# Minibinder mutations against an Acinetobacter type 1 fimbrial protein

The target is a type 1 fimbrial protein from Acinetobacter.

Target sequence: MNKLTLPTFSTLLLTLVCTNVFAVDGTITVNGVITDQTCTLQGLEGTVGMKDITVTLPTVSKSKFNTVGVNLVMELRNADGIGFCDAATSYAFRGIHLSAVSPTDLDADDKTLLVNKSADVSIKNPIFIRMYTRFNKRVDFSAPWETQEKTTIFRDGVRTIFAYGVGYVAKNWIVDAQNVQAVVNYTMHYN

Starting binder sequence: MKYEKAFILLYKEDGEYIIEIIFFDEDGNSLPFNKTFKSYDYFKLVKRMYKYVYRNVKKFKIFRN

Structure prediction before any mutation:
Amino acid sequence: MNKLTLPTFSTLLLTLVCTNVFAVDGTITVNGVITDQTCTLQGLEGTVGMKDITVTLPTVSKSKFNTVGVNLVMELRNADGIGFCDAATSYAFRGIHLSAVSPTDLDADDKTLLVNKSADVSIKNPIFIRMYTRFNKRVDFSAPWETQEKTTIFRDGVRTIFAYGVGYVAKNWIVDAQNVQAVVNYTMHYN
Amino acid sequence: MKYEKAFILLYKEDGEYIIEIIFFDEDGNSLPFNKTFKSYDYFKLVKRMYKYVYRNVKKFKIFRN
């Protein structure tokens, strides 16, 4: 009794199947985004500039010092700033990474504090600057993008905005008269 | 006295709805305080927000997460 090599098995299977219509086994969905990575930031309300944004804090007397700051509200614009950022790039946008210009622009012990680089800074009692996301969460300027506190992104149709708090800080609540200036770099992050 | 303008930020975190209001004066300067409302009840939160905003703000715009 030798091996059976004939394809007799096919005849038995076909008697129950009248038609052989290709059913799909499933689908492959391909999604993608083509973006304009040249969108820019523009400061809104009480700020000056496009790309390079300047925020002016209220002048306060040292006798009435408080941690009151301002809201830095920023909007995504197109490359020339005349229109809004395109929808695809706007929806890919995840926020900004904030970083020091140099290591000396951060306090040696507290990386949430920007050093006052004004020429008349008080050596004994310098004022610092902090930035805050939502609910007074402090930005650590030494943190990489993945772990840095991220602000919430808001949209209204074609507009995309986000906000940071910006405020003075006095260690031990000791204040001397001084001008205050601090600079921070930002990098835009997308999916 | 009414504020000139407000941006109303509406979002949700851990199942709780949050409204944060940023105020601006007539010159466009951001004011030094925010108003925040939170609730797990969306309709109650929105009603509180509109009652407050209509009493205190001339113009506003709502932005959503």
């Amino acid at each position: 009794m030798n091996k059976l090599t004939l394809p007799t098995f096919s005849t038995l299977l076909l008697t129950l199947v009248c038609t052989n219509v290709f059913a799909v086994d499933g689908t492959i969905t391909v999604n993608g985004v083509i973006t304009d990575q040249t969108c820019t930031l523009q400061g809104l309300e009480g700020t000056v500039g496009m790309k390079d944004i300047t925020v002016t804090l209220p002048t306060v007397s040292k006798s009435k010092f408080n941690t009151v700051g301002v809201n830095l509200v920023m909007e995504l614009r197109n490359a020339d700033g005349i229109g809004f950022c395109d929808a695809a790039t706007s929806y890919a946008f995840r926020g900004i990474h904030l970083s020091a210009v140099s290591p000396t622009d951060l306090d040696a012990d507290d990386k949430t504090l920007l050093v006052n680089k004004s020429a008349d800074v008080s050596i004994k009692n310098p004022i610092f600057i902090r930035m805050y996301t939502r609910f007074n969460k402090r930005v650590d300027f030494s943190a990489p993008w993945e772990t840095q506190e991220k602000t919430t992104i808001f949209r209204d149709g074609v507009r995309t905005i986000f906000a940071y708090g910006v405020g003075y800080v006095a260690k031990n609540w000791i204040v001397d008269a001084q001008n205050v200036q601090a600079v921070v770099n930002y990098t835009m992050h997308y999916n | 006295m009414k504020y000139e303008k407000a941006f109303i930020l509406l979002y949700k975190e851990d199942g709780e709805y949050i409204i944060e209001i940023i105020f601006f004066d007539e010159d466009g300067n951001s004011l030094p305080f925010n108003k925040t409302f939170k609730s797990y009840d969306y309709f109650k939160l929105v009603k509180r927000m509109y009652k407050y905003v209509y009493r205190n703000v001339k113009k506003f715009k709502i932005f959503r997460n």

All structures and binding outcomes here are computed predictions rather than measurements.

## The aromatic patch and the binder's edges

The first candidate, L9K with Y11V, reads as a large loss in predicted affinity. In the starting binder, both residues lie on strand 1, where L9 rests against target F154 and Y11 against target F135 and F154. The candidate cannot be placed reliably on the target. A charge beside these rings, a smaller side chain covering them, or both could be responsible. The starting design remains the current lead.

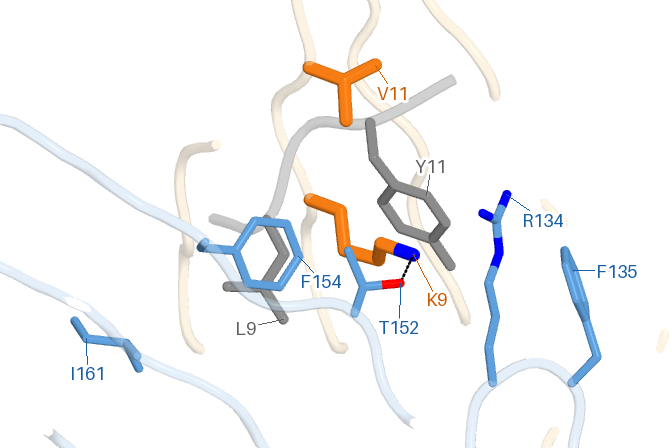
L9K and Y11V near target F135 and F154, with old side chains in gray, new ones in orange and target residues in blue. Only one of the repeated predictions is pictured each time, with dashes for its possible hydrogen bonds; the text goes by what most predictions agree on, which may be fewer bonds.

In short, the prediction for L9Y with R64I is much worse, and neither is kept. Binder L9 contacts target F154, while R64, on strand 4, forms a backbone-to-backbone hydrogen bond with target R155. No dependable binding mode emerges. Isoleucine can make the same backbone bond in principle, so crowding by tyrosine is a plausible cause, although the pair does not isolate it.

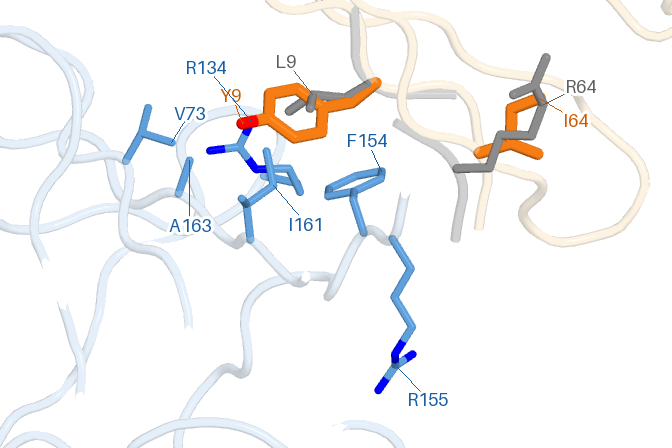
L9Y and R64I, overlaid on the earlier design's pose, near target F154, R155 and I161.

If N34A and N65M are made, binding is expected to be comparable. Alanine gives up the binder loop's hydrogen bond to target N71. At the binder's C terminus, methionine still touches target T152 but loses asparagine's contact with F154 and its hydrogen bond to the I153 backbone. Binder F7 meanwhile gains contact with target I161. The lost bonds may be dispensable or offset by that gain, and the current lead stands.

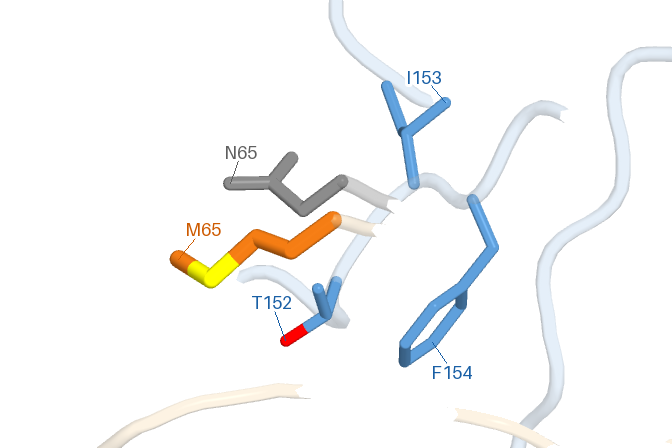
N65M beside target T152, I153 and F154.

The computed result for L10W with E20Y is probably no real difference, and the pair is set aside. Binder position 10 only grazes target F154 with either side chain. On strand 2, E20 loses its salt bridge to target R134, and the tyrosine merely brushes target N71. However, binder E13 now pairs with R134 and F7 reaches target I161, which may compensate.

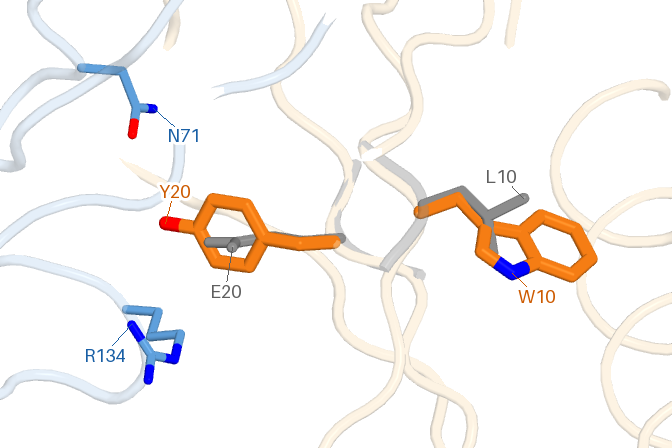
E20Y and L10W with target N71 and R134.

## Strand 4 and its surroundings

In a word, F24Y with K61R is predicted to be better, and this candidate becomes the current lead. Binder position 24 lies against target E45 before and after. On strand 4, arginine preserves lysine's salt bridge to target D156 and also rests against target R159, despite their like charges. Flat guanidinium groups can stack, particularly with an acid nearby, which may help here. The gain cannot be assigned to either mutation alone.

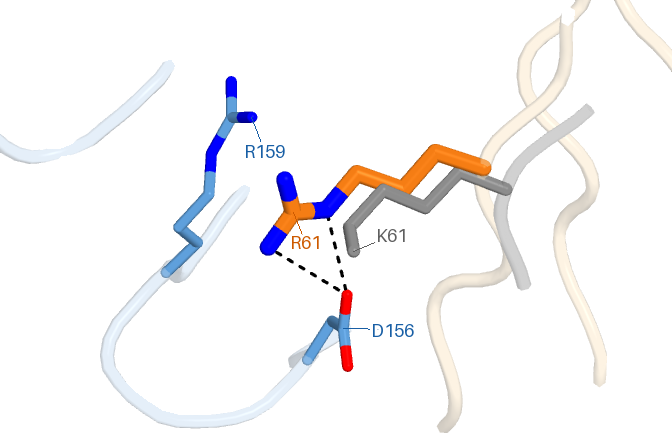
K61R beside target D156 and R159.

With F63M and R64Q, modelled binding is far poorer, so both are dropped. In the current lead, binder F63 nestles among target F154, R155, D156, R159 and I161, and R64 bonds to the R155 backbone. The candidate has no well-defined position on the target. Flexible methionine may be a poor substitute for a flat ring in this site, though R64Q could also contribute.

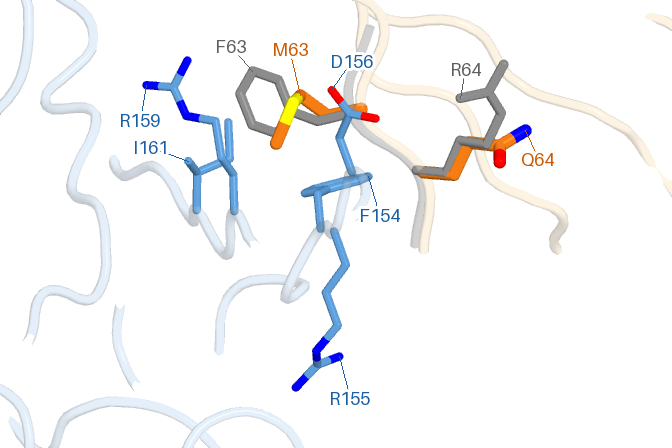
F63M and R64Q among target F154, R155, D156, R159 and I161.

L10I with Y11V reads as little change in predicted affinity and is not adopted. Binder position 10 stays at the fringe of target F154. Valine at position 11 retains contact with F154 but no longer reaches target F135. Since a small hydrophobic residue is tolerated here, the lysine at position 9 is the likelier cause of the first candidate's loss.

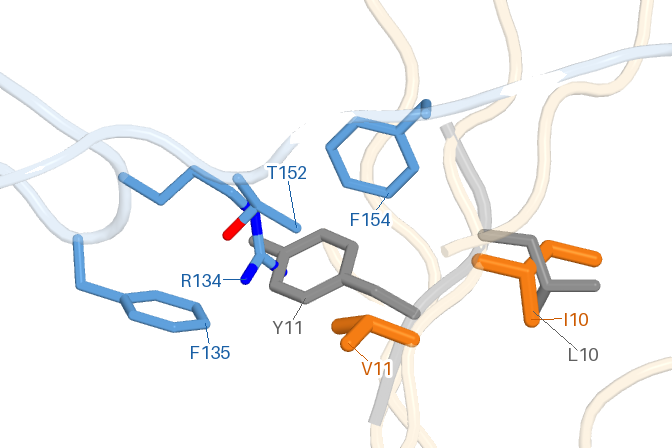
Y11V and L10I near target R134, F135 and F154.

The one-word prediction for K59N is neutral, and the current lead is unchanged. Although this binder position is on strand 4, neither lysine nor asparagine makes a persistent contact with the target, which probably explains why removing the charge matters little.

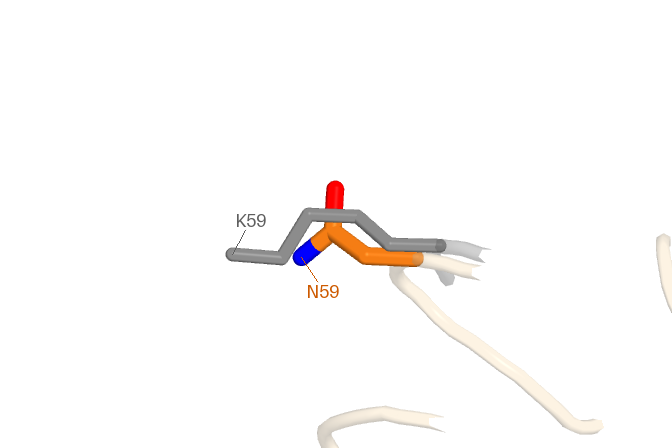
K59N, with no target residue close enough to be drawn.

## The binder loop and neighboring contacts

If S30D is made, binding is expected to be better, and the mutation joins the current lead. In the binder's loop, serine hydrogen-bonds to the backbone of target N71, whereas aspartate in this candidate only skims target V70. The improvement belongs to this single mutation, but these contacts do not explain it.

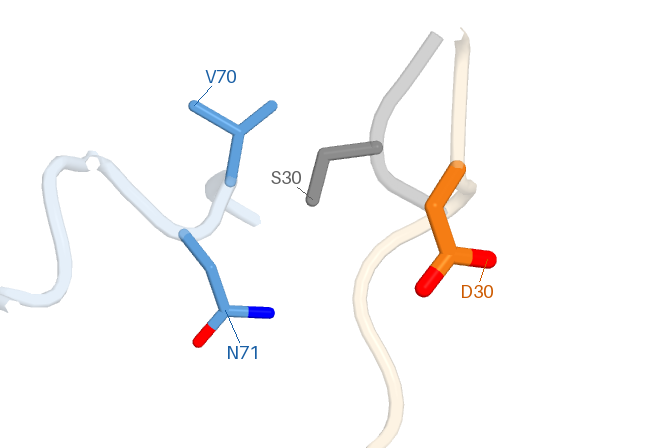
S30D beside target V70 and N71.

The calculation on E20R with R64M points to a large loss in affinity, and neither is retained. Binder E20 forms a salt bridge with target R134, and R64 supplies the backbone bond to target R155. The candidate finds no convincing placement. Removing the acid was tolerated in the E20Y candidate, so repulsion between R20 and R134 is a more plausible cause than the missing bridge. An effect of R64M cannot be excluded.

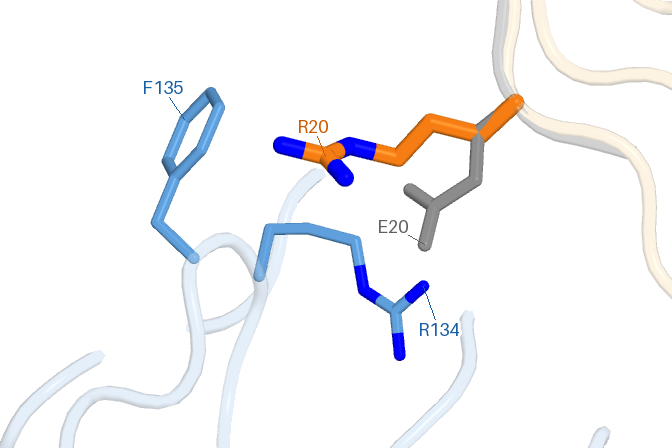
E20R, overlaid on the earlier design's pose, near target R134 and F135.

Summed up, E13H with F33P is predicted to be better, and both are carried forward. Binder position 13, on strand 1, contacts target F135 as either glutamate or histidine, while loop position 33 makes no lasting target contact in either form. Histidine may suit the aromatic neighbor better, and proline may stiffen the loop, but their contributions are not separated.

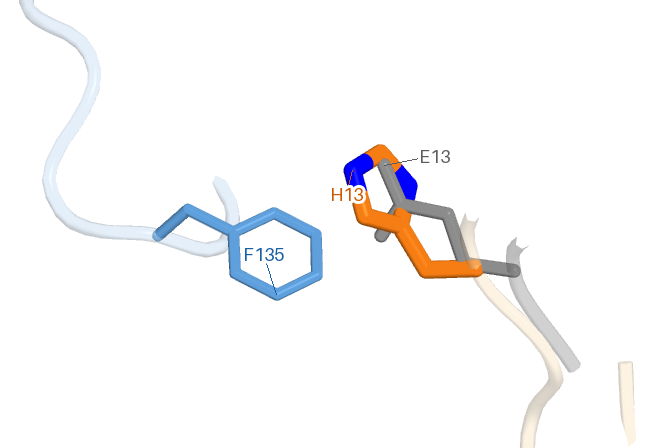
E13H beside target F135.

## The hydrophobic face of strands 1 and 4

With H13Y and F63W, binding is expected to be far poorer, and the current lead stays. Binder H13 touches target F135, and F63 occupies the site between target F154 and I161. Both replacements are larger rings, and no reliable complex is obtained. Tryptophan may not fit where phenylalanine does, but the tyrosine could share responsibility.

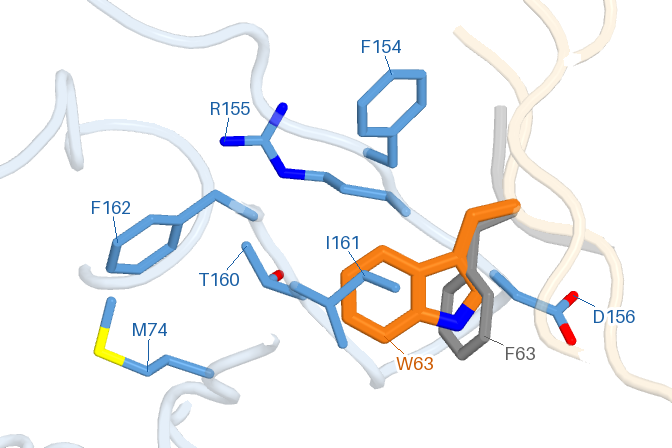
F63W, overlaid on the earlier design's pose, near target F154, R155, D156 and I161.

P32Y with F63Q reads as a large drop in predicted affinity and is discarded. In the binder's loop, P32 lies against target V68, while F63 covers target F154, I161 and their neighbors. The candidate's placement is unresolved. Glutamine offers a polar amide to a partly hydrophobic site, and removing proline may loosen the loop, so either could matter.

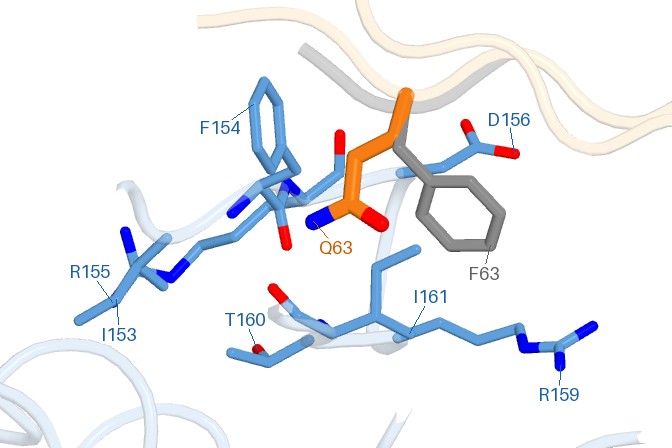
F63Q, overlaid on the earlier design's pose, near target F154, D156, R159 and I161.

In a word, the prediction for F7Y with Y11F is better, and the pair enters the current lead. Tyrosine at binder position 7 keeps the ring's contacts with target L44, E45 and V73 and adds a hydrogen bond to E45. Phenylalanine at position 11 still covers target F135 and F154 but no longer touches R134. A hydroxyl thus appears beside an acid and disappears beside aromatic rings. Both changes make chemical sense, though neither is tested alone.

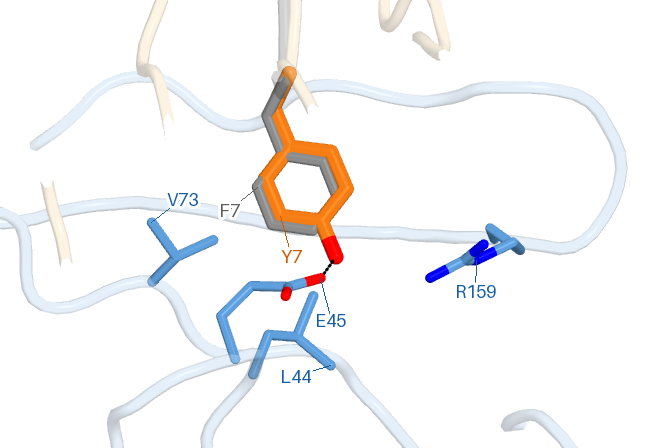
F7Y among target L44, E45, V73 and R159.

If Y7L and F63A are made, binding is expected to be poorer, so neither is kept. Leucine loses the tyrosine's contacts with target L44 and E45, including the hydrogen bond, and only brushes V73 and I161. Alanine reaches just F154 of the target residues around F63. Binder K5 also stops lying against target E45, and N65 loses its bond to the target I153 backbone. Shrinking both rings appears to loosen the interface beyond the mutated sites.

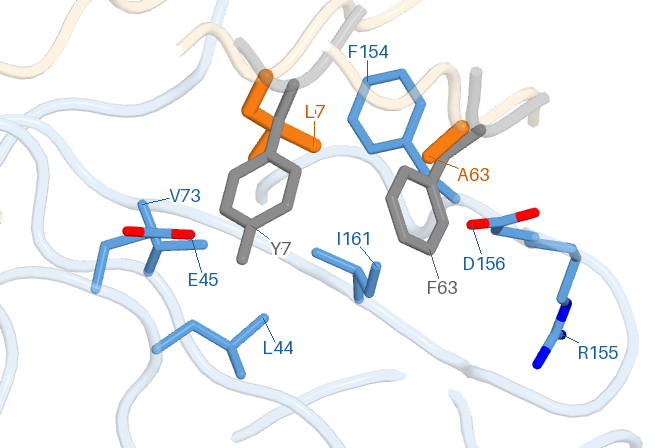
F63A and Y7L with target L44, E45, V73, F154 and I161.

The computed result for L9Y alone is a large loss in affinity, and the current lead keeps its leucine. Tyrosine maintains the contact with target F154 and adds I161, while binder F11 gains contact with target R134. These added contacts do not explain the loss. The site may suit a compact nonpolar side chain better than a bulky or polar one, which also fits both earlier candidates mutated at position 9.

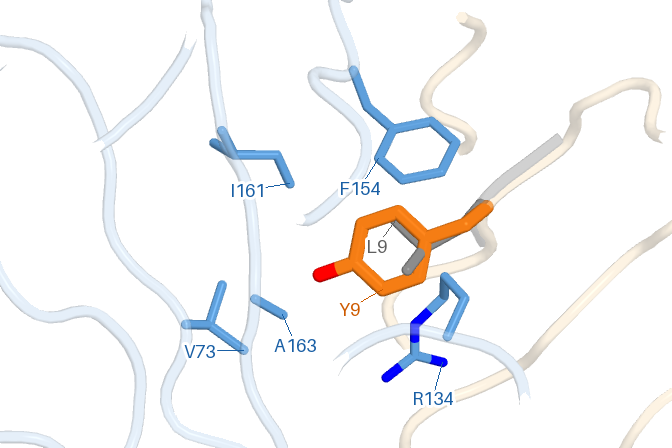
L9Y among target V73, R134, F154, I161 and A163.

In short, Y24R with F63D is predicted to be much worse and is not adopted. Binder Y24 rests against target E45, and F63 fills its site beside target F154. The candidate yields no trustworthy pose. Arginine could in principle pair with E45, whereas aspartate replaces a nonpolar ring with a charge near target D156. This makes F63D the likelier cause, although it is not isolated.

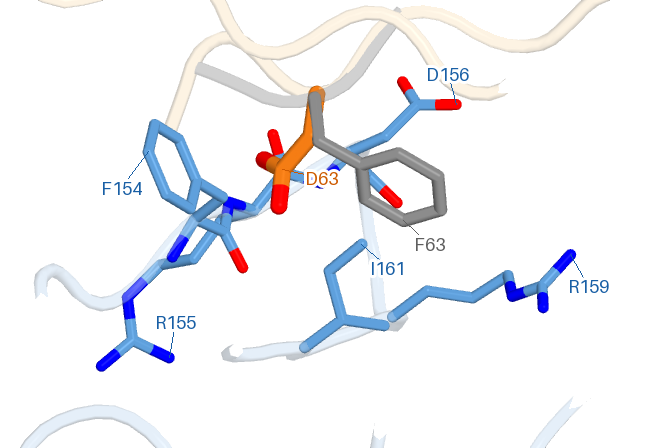
F63D, overlaid on the earlier design's pose, near target F154, D156, R159 and I161.

## The complete interface

The best design carries F7Y, Y11F, E13H, F24Y, S30D, F33P and K61R. It is predicted to bind far better than the starting design, with a confidently modelled interface.

Final binder sequence: MKYEKAYILLFKHDGEYIIEIIFYDEDGNDLPPNKTFKSYDYFKLVKRMYKYVYRNVKKFRIFRN

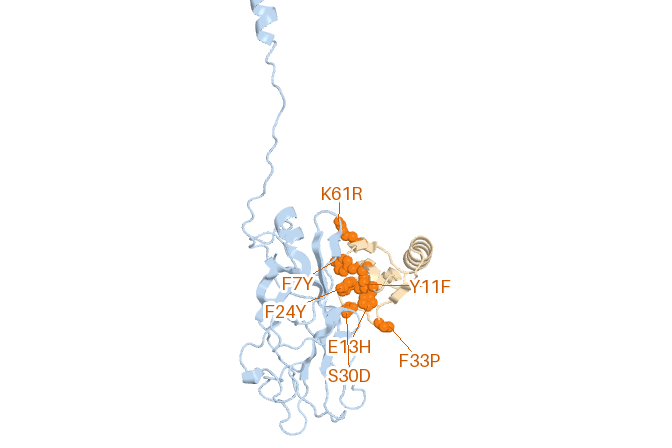
The whole final complex, with the target in pale blue, the binder in pale orange and side chains that differ from the start as orange spheres.

The predictions favor a nonpolar surface over target F135, F154 and I161. At binder position 9 this means leucine, avoiding tyrosine and probably lysine. At position 63 it means phenylalanine: every candidate replacing it fares worse, although each carries a second mutation. Position 11 holds phenylalanine but tolerates valine, and H13 and I18 also cover target F135.

Around this surface, the predictions favor matched polar partners. Target E45 takes a salt bridge from binder K5, a hydrogen bond from Y7 and contact from Y24. Target D156 pairs with binder R61, and target R134 with E20, where a positive charge is probably best avoided. Aspartate is preferred to serine at binder position 30, and in the final model it hydrogen-bonds to both the side chain and the backbone of target N71.

Backbone hydrogen bonds join binder G28 to target G46 and binder R64 to target R155. Keeping R64 is the cautious choice, since its replacements appear only in poorly performing pairs. Binder positions 10, 34, 59 and 65 appear more permissive.